# A nanobody against an AraC-type domain protein

The target is an AraC-type arabinose-binding/dimerisation domain-containing protein from unclassified Betaproteobacteria, and the sequence may represent just one domain. The starting binder, a 121-residue nanobody (VHH), has no well-defined position on it. All structures here are predictions, and each effect comes from comparing computed interfaces rather than from measurement.

Target: MDNDLKIVRREQSARSRQHRGVLTQVIFECDALEVLRTEMDAGSAFDSLEFGDFSAVHFVIGGTPVFRTQHQSADLMPGDSIIFNDERPYTILNGAPSRSVILSILFKTFVTETRA

Starting nanobody: QVQLQESGGGLVQAGGSLRLSCAASGTIVSKDVNGWYRQAPGKEREFVAAIKIRGKKLYADSVKGRFTISRDNAKNTVYLQMNSLKPEDTAVYYCAVIVREDFRAFGPRYWGQGTQVTVSS

Computed backbone of the complex, before any changes:
Amino acid sequence: MDNDLKIVRREQSARSRQHRGVLTQVIFECDALEVLRTEMDAGSAFDSLEFGDFSAVHFVIGGTPVFRTQHQSADLMPGDSIIFNDERPYTILNGAPSRSVILSILFKTFVTETRA
Amino acid sequence: QVQLQESGGGLVQAGGSLRLSCAASGTIVSKDVNGWYRQAPGKEREFVAAIKIRGKKLYADSVKGRFTISRDNAKNTVYLQMNSLKPEDTAVYYCAVIVREDFRAFGPRYWGQGTQVTVSS
């Protein structure tokens, strides 16, 4: 029984959070990274600080969410991706009437040698 | 239950300084992501500063070089030192925390009640 295929059904996530129209499910996690599926109702949003010290790459699977920083905004389409920006926070907002679905790969980056 | 209490707001003349404090209970700030946000009348709440779990600090471009986020783990308190204040810094300032367990990527976010900062010209 070695290395068999593992199917993670949408409703079988062991760890998830539902908050203010955002459902986030952990699909896979290990010490180095987490893979999240995020479903966003109309009007919902999340931001990069929700990922702690992790950095992220986001892939739009469905819908038309908006990527937003203080200075810019970009409309996204299925197939688009957002490459990590560790220098400032960003928000992903679903301003469309339909639901958006995002796959996120979260990974650790090391902070320079200043420790708290 | 996590509770956050801001203090240190007030009225200050342009060019002046204030230090905001956010005392936390029900969580340990050194294990959390801590942040400051602000909301001026008629505007959206905007990011000001954050300190991540391992100490990386992030700032909004409009406050870089003027504001410094820090935390005092012994007092379980997060600070925002605001120098060279401008009238456009006038807002209600909110502290926030994202509570985390080790090596987990996300957790719930909590907000304080806010403290008013008014910068007169």

Residues are numbered sequentially along each chain, without an antibody numbering scheme. Substitutions are always in the binder, and each variant is built on and compared with the best design so far.

## The CDR3 loop

Ile98Ser with Phe106Thr is predicted to be deleterious. Two hydrophobic CDR3 side chains become small and polar, which may remove useful packing surface. Neither design docks convincingly, however, so contacts cannot explain the result. The starting design is retained.

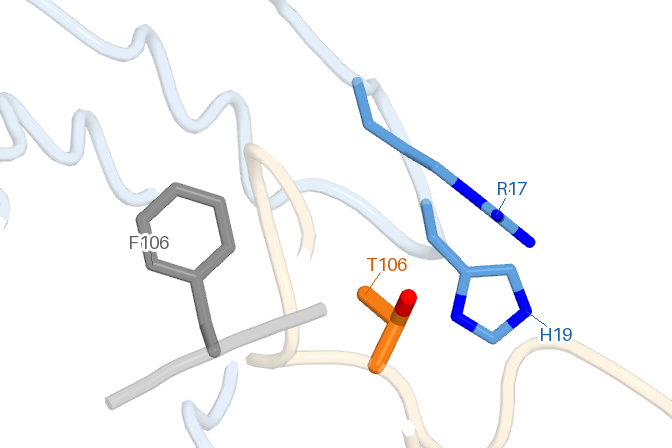
Phe106Thr near target Arg17 and His19, with the old binder laid onto the new pose; in the close-ups, old side chains are gray, new ones orange and target residues blue. Only one of the repeated predictions is pictured each time, with dashes for its possible hydrogen bonds; the text counts only contacts that most of the models share.

Arg104Phe is predicted to be beneficial. The previously unplaced nanobody now takes up a defined pose, with Phe104 resting against Leu106 on a target strand. An aromatic ring plausibly suits this nonpolar spot better than a charged group that is costly to strip of water. This becomes the best design so far.

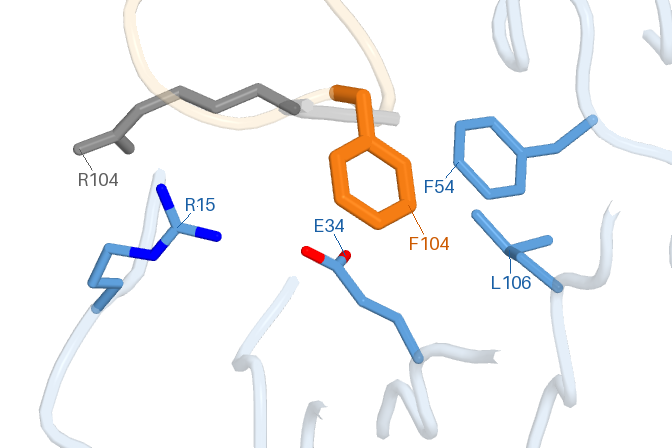
Arg104Phe with target Arg15, Glu34, Phe54 and Leu106, the old binder laid onto the new pose.

## CDR1, CDR2 and CDR3 across the target face

For Lys52Arg in CDR2 with Glu101Asp in CDR3, the prediction is strongly deleterious. Lys52 lies against target Asp53 and forms a salt bridge with Asp86, while Glu101 pairs with target Arg17. The variant preserves both charges but has no reliable pose. Altered reach or shape may be responsible, though the two substitutions cannot be separated. Neither is kept.

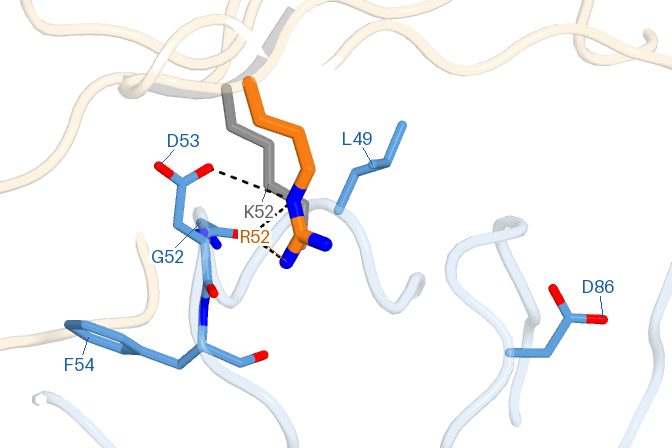
Lys52Arg among target Leu49, Gly52, Asp53, Phe54 and Asp86.

Val33His, in CDR1, is predicted to be highly deleterious. Valine fits against target Leu49 and Gly52, and with histidine the docking becomes uncertain. The larger, more polar ring probably fits poorly against this close, nonpolar surface. Val33 stays.

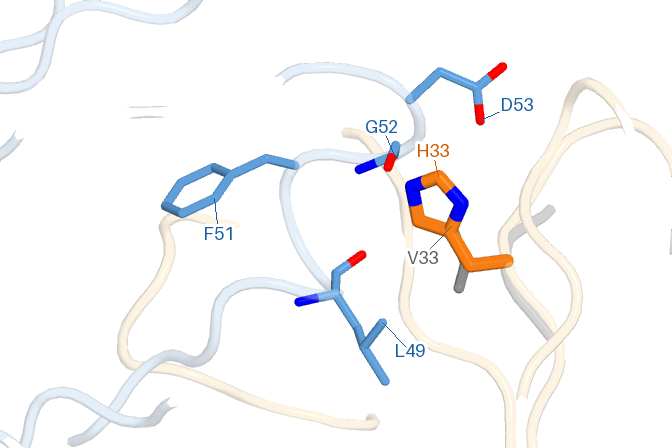
Val33His by target Leu49, Phe51, Gly52 and Asp53, the variant laid onto the earlier pose.

Combining Gly55Leu with Phe104Tyr gives a strongly deleterious prediction. Gly55, in CDR2, only grazes target Glu113, and Phe104 leans on target Leu106; the variant has no settled placement. Either the new bulk in CDR2 or a hydroxyl beside a nonpolar contact could be the cause. The pair is dropped.

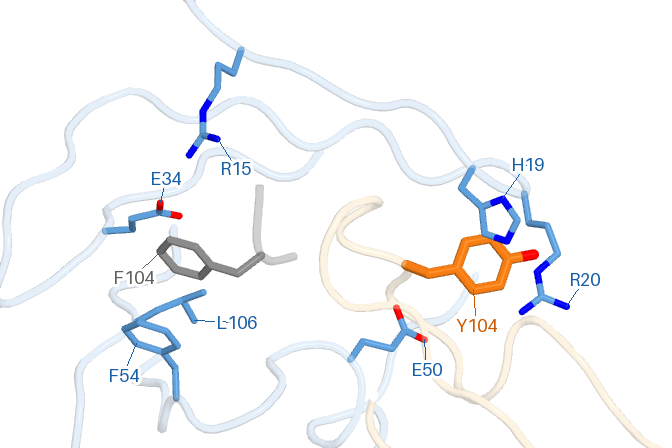
Phe104Tyr near target Arg15, Glu34, Phe54 and Leu106, the variant laid onto the earlier pose.

Leu58Gln, Asp102Thr and Phe106Ile together are predicted to be very deleterious. Leu58 makes only glancing contacts, and Asp102 hydrogen-bonds through its backbone to target Arg15. Phe106 does much more, covering target Val22, Thr24, Phe46, Glu50 and Phe51 and sharing a backbone hydrogen bond with Glu50. The variant loses its defined pose and is discarded. Isoleucine may be unable to fill the ring's place, but its effect is not isolated.

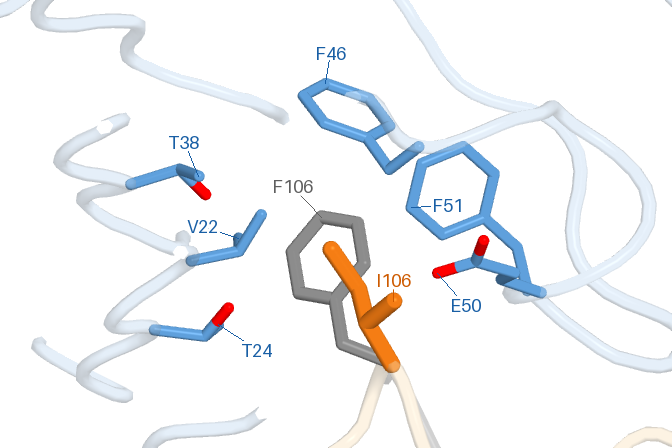
Phe106Ile among target Val22, Thr24, Thr38, Phe46, Glu50 and Phe51, the variant laid onto the earlier pose.

Gly55Ala alone is predicted to be strongly deleterious. One added methyl group leaves the binder without a dependable pose, which the faint contact with target Glu113 does not explain. CDR2 may need a backbone conformation that only glycine adopts easily, an idea that also fits the earlier Gly55Leu variant. Glycine is retained.

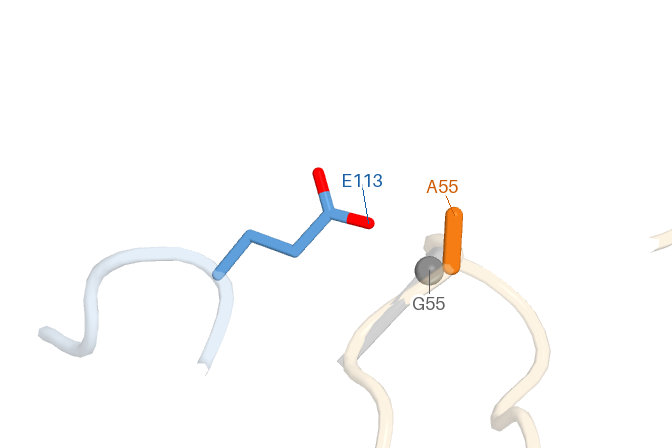
Gly55Ala near target Glu113, the variant laid onto the earlier pose.

With Gly55Leu, Glu101Gln and Phe104Leu, the predicted effect is severely deleterious. Gln101 lacks the charge that pairs with target Arg17, Leu104 removes the ring that meets target Leu106, and no clear pose remains. Since replacing Gly55 can be enough on its own, the variant says little about the other two positions. None of the three is adopted.

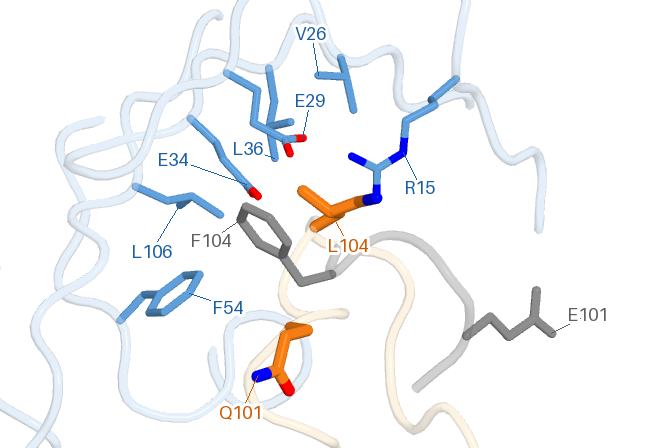
Phe104Leu and Glu101Gln with target Arg15, Val26, Glu29, Glu34, Leu36, Phe54 and Leu106.

## The Arg17 strand and the patch from Leu49 to Asp53

Pro108Ile, in CDR3, is predicted to be beneficial. Where proline just brushes target Arg17, isoleucine packs against both Arg17 and His19. Neighbouring Gly107 gains a backbone-to-backbone hydrogen bond with target Glu50, although Phe106 stops packing on Glu50 and Lys52 loses its salt bridge to target Asp86. Added nonpolar surface and a less constrained backbone seem to outweigh those losses. The substitution is carried forward.

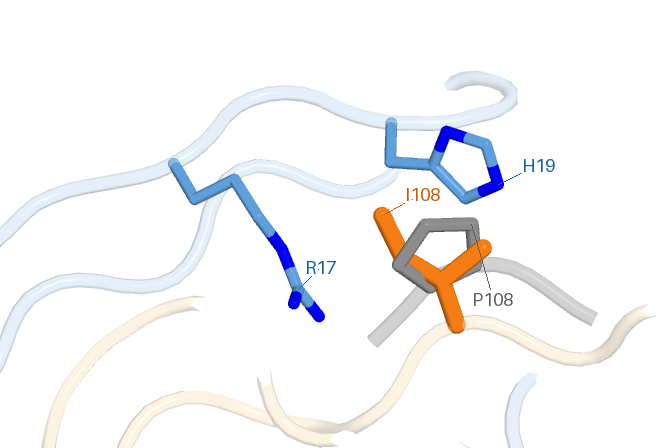
Pro108Ile beside target Arg17 and His19.

The pairing of Val33Ile and Ile53Lys is predicted to be highly deleterious. Ile33 still meets target Gly52 but loses Leu49. In CDR2, Lys53 keeps the backbone hydrogen bond to target Asp53 but no longer packs against it, and forms no salt bridge despite the opposite charge. New contacts from Arg100 to target Phe54 and Ala105 to target Leu36 evidently do not compensate. Close fit may matter more here than charge, and both substitutions are set aside.

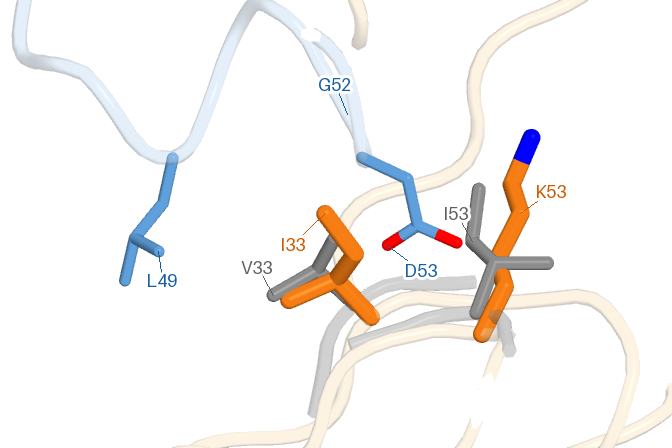
Val33Ile and Ile53Lys with target Leu49, Gly52 and Asp53.

Leu58Met with Ile98Val comes out as neutral in the prediction. Methionine extends the contact at position 58 from target Glu87 to Arg88 and Pro89, while the shorter Val98 keeps target Glu50 but loses Leu49. A few contacts appear elsewhere, including a hydrogen bond from Lys52 to the backbone of target Gly52. Gains and losses may cancel, and the best design so far is unchanged.

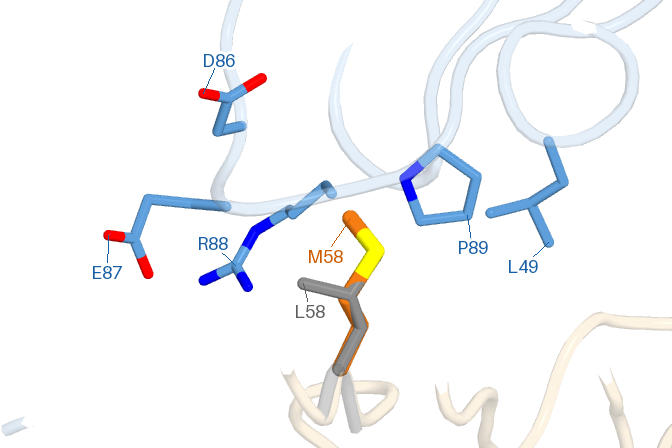
Leu58Met with target Leu49, Asp86, Glu87, Arg88 and Pro89.

Lys52Ile, Leu58Val and Gly107Val are predicted to be strongly deleterious as a group. The original residues contact target Asp53, Glu87 and Glu50, respectively, whereas the variant cannot be placed with confidence. Each new side chain branches close to the backbone, which could be especially awkward at position 107, where the two main chains meet. No single cause is established, and none is kept.

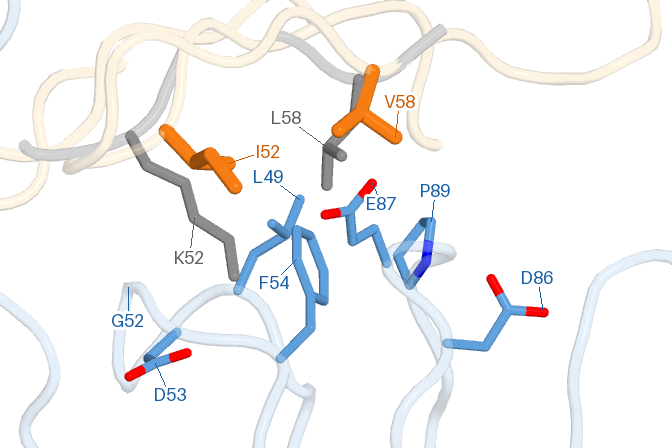
Lys52Ile and Leu58Val near target Leu49, Asp53, Asp86, Glu87 and Pro89.

For Ile53Glu, Arg100Ser and Asp102Thr, the prediction is very deleterious. Glu53 preserves the packing and backbone hydrogen bond with target Asp53 but brings two negative charges together. Ser100 gives up arginine's light touch on target Phe54, and Thr102 adds only a marginal contact with target Arg15. Repulsion is a plausible contributor, though untested alone. The variant is not retained.

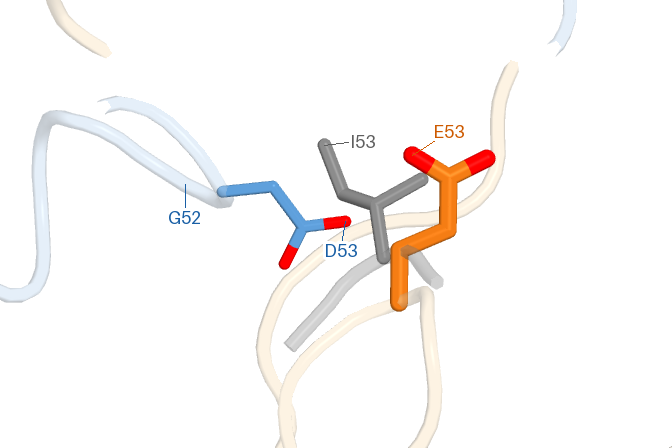
Ile53Glu beside target Gly52 and Asp53.

## The acidic rim and the strand surface

Ile53Pro with Arg109Phe is predicted to be beneficial. Proline still packs against target Asp53 but, lacking an amide hydrogen, loses the backbone hydrogen bond. In CDR3, Phe109 exchanges a salt bridge with target Asp47 for packing on Asp47 and Glu50. Arg100 settles against target Phe51 and Phe54, while Lys52 loses its packing on Asp53. Broader packing or a stiffer CDR2 may repay the lost polar bonds. Both substitutions are carried forward, with no way to divide the credit.

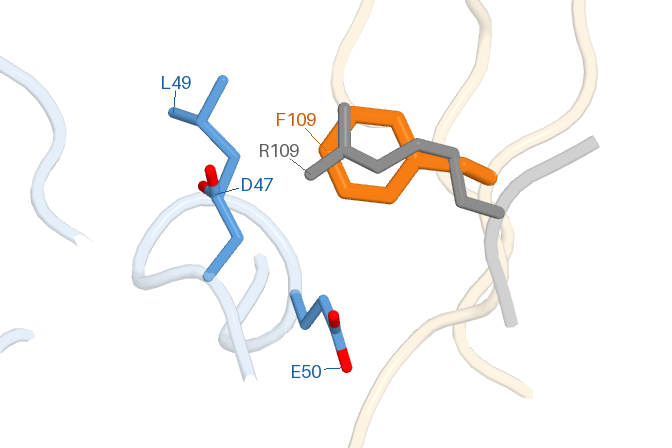
Arg109Phe with target Asp47, Leu49 and Glu50.

Glu101Asp, Asp102Glu and Ala105Gly together yield a beneficial prediction. Position 101 now has no lasting target contact with either side chain. Glu102 gains a backbone hydrogen bond to target Arg15, as does Phe103, although Glu102 also approaches the like-charged target Glu29. Gly105 trades packing on target Leu36 for light contact with Val26, Glu34, Leu36, Glu50 and Leu106, perhaps letting the loop lie closer. Lys52 also regains target Asp53, and Arg54 is no longer near the like charge of target Lys108. All three are kept, suggesting that the earlier failure involving Glu101Asp reflected Lys52Arg or the different background.

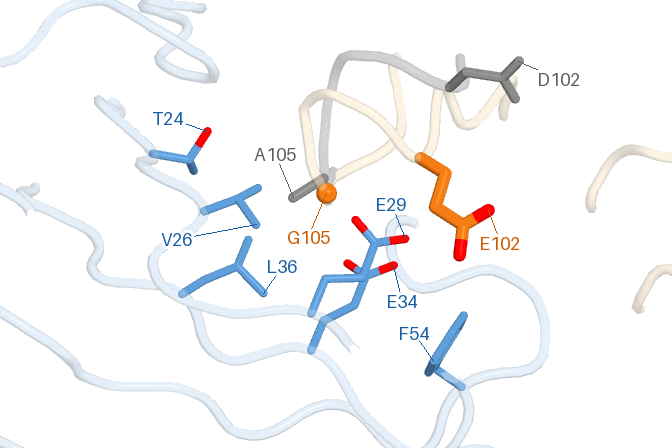
Ala105Gly and Asp102Glu with target Thr24, Val26, Glu29, Glu34, Leu36 and Phe54.

Tyr59Arg, in CDR2, is predicted to be neutral. Neither side chain makes steady contact with the target, which probably explains the indifference, although neighbouring Leu58 picks up packing on target Arg88. Tyr59 remains.

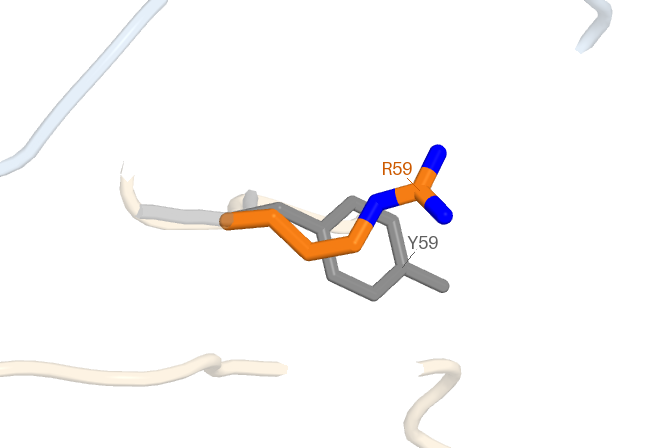
Tyr59Arg, with no target residue close enough to be drawn.

## The interface as a whole

The best design overall carries Ile53Pro, Glu101Asp, Asp102Glu, Arg104Phe, Ala105Gly, Pro108Ile and Arg109Phe. Its predicted interface is confidently placed and far better than that of the starting design.

Final nanobody: QVQLQESGGGLVQAGGSLRLSCAASGTIVSKDVNGWYRQAPGKEREFVAAIKPRGKKLYADSVKGRFTISRDNAKNTVYLQMNSLKPEDTAVYYCAVIVRDEFFGFGIFYWGQGTQVTVSS

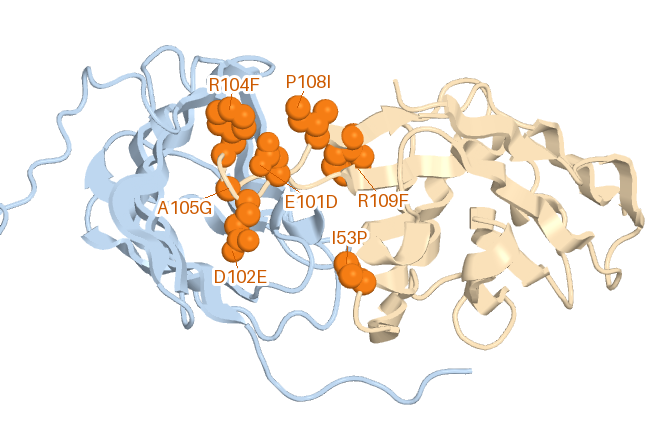
The final complex, with the target pale blue, the binder pale orange and side chains that differ from the start as orange spheres.

The predictions favor a CDR3 rich in aromatic and other nonpolar side chains. Phe104, which first meets target Leu106, ends up against target Arg15, Ser16 and Arg17, and Ile108 covers Arg17 and His19. These two positions have the clearest individual support. Phe106 lies on target Thr24, Leu36, Phe46 and Phe51, Phe109 on Asp47 and Glu50, and Ile98 on Leu49 and Glu50. Arg100 combines packing on target Phe51 and Phe54 with a salt bridge to Glu34. Backbone hydrogen bonds from binder positions 102, 103, 106 and 107 hold the loop to target Arg15, Arg17 and Glu50, with glycines at 105 and 107 probably allowing the close approach.

Outside CDR3, the modelled interface favors compact Val33 against target Leu49 and Gly52, and Lys52, Pro53 and Arg54 around target Asp53. Leu58 and framework Phe47 meet target Pro89, while framework Asp61 engages target His71 and Arg88. The predictions argue most directly against replacing Gly55 or putting histidine at 33. From combined substitutions, they also caution against enlarging position 33 with isoleucine, placing a charge at 53, giving up the ring at 106, or adding a branched side chain at 107.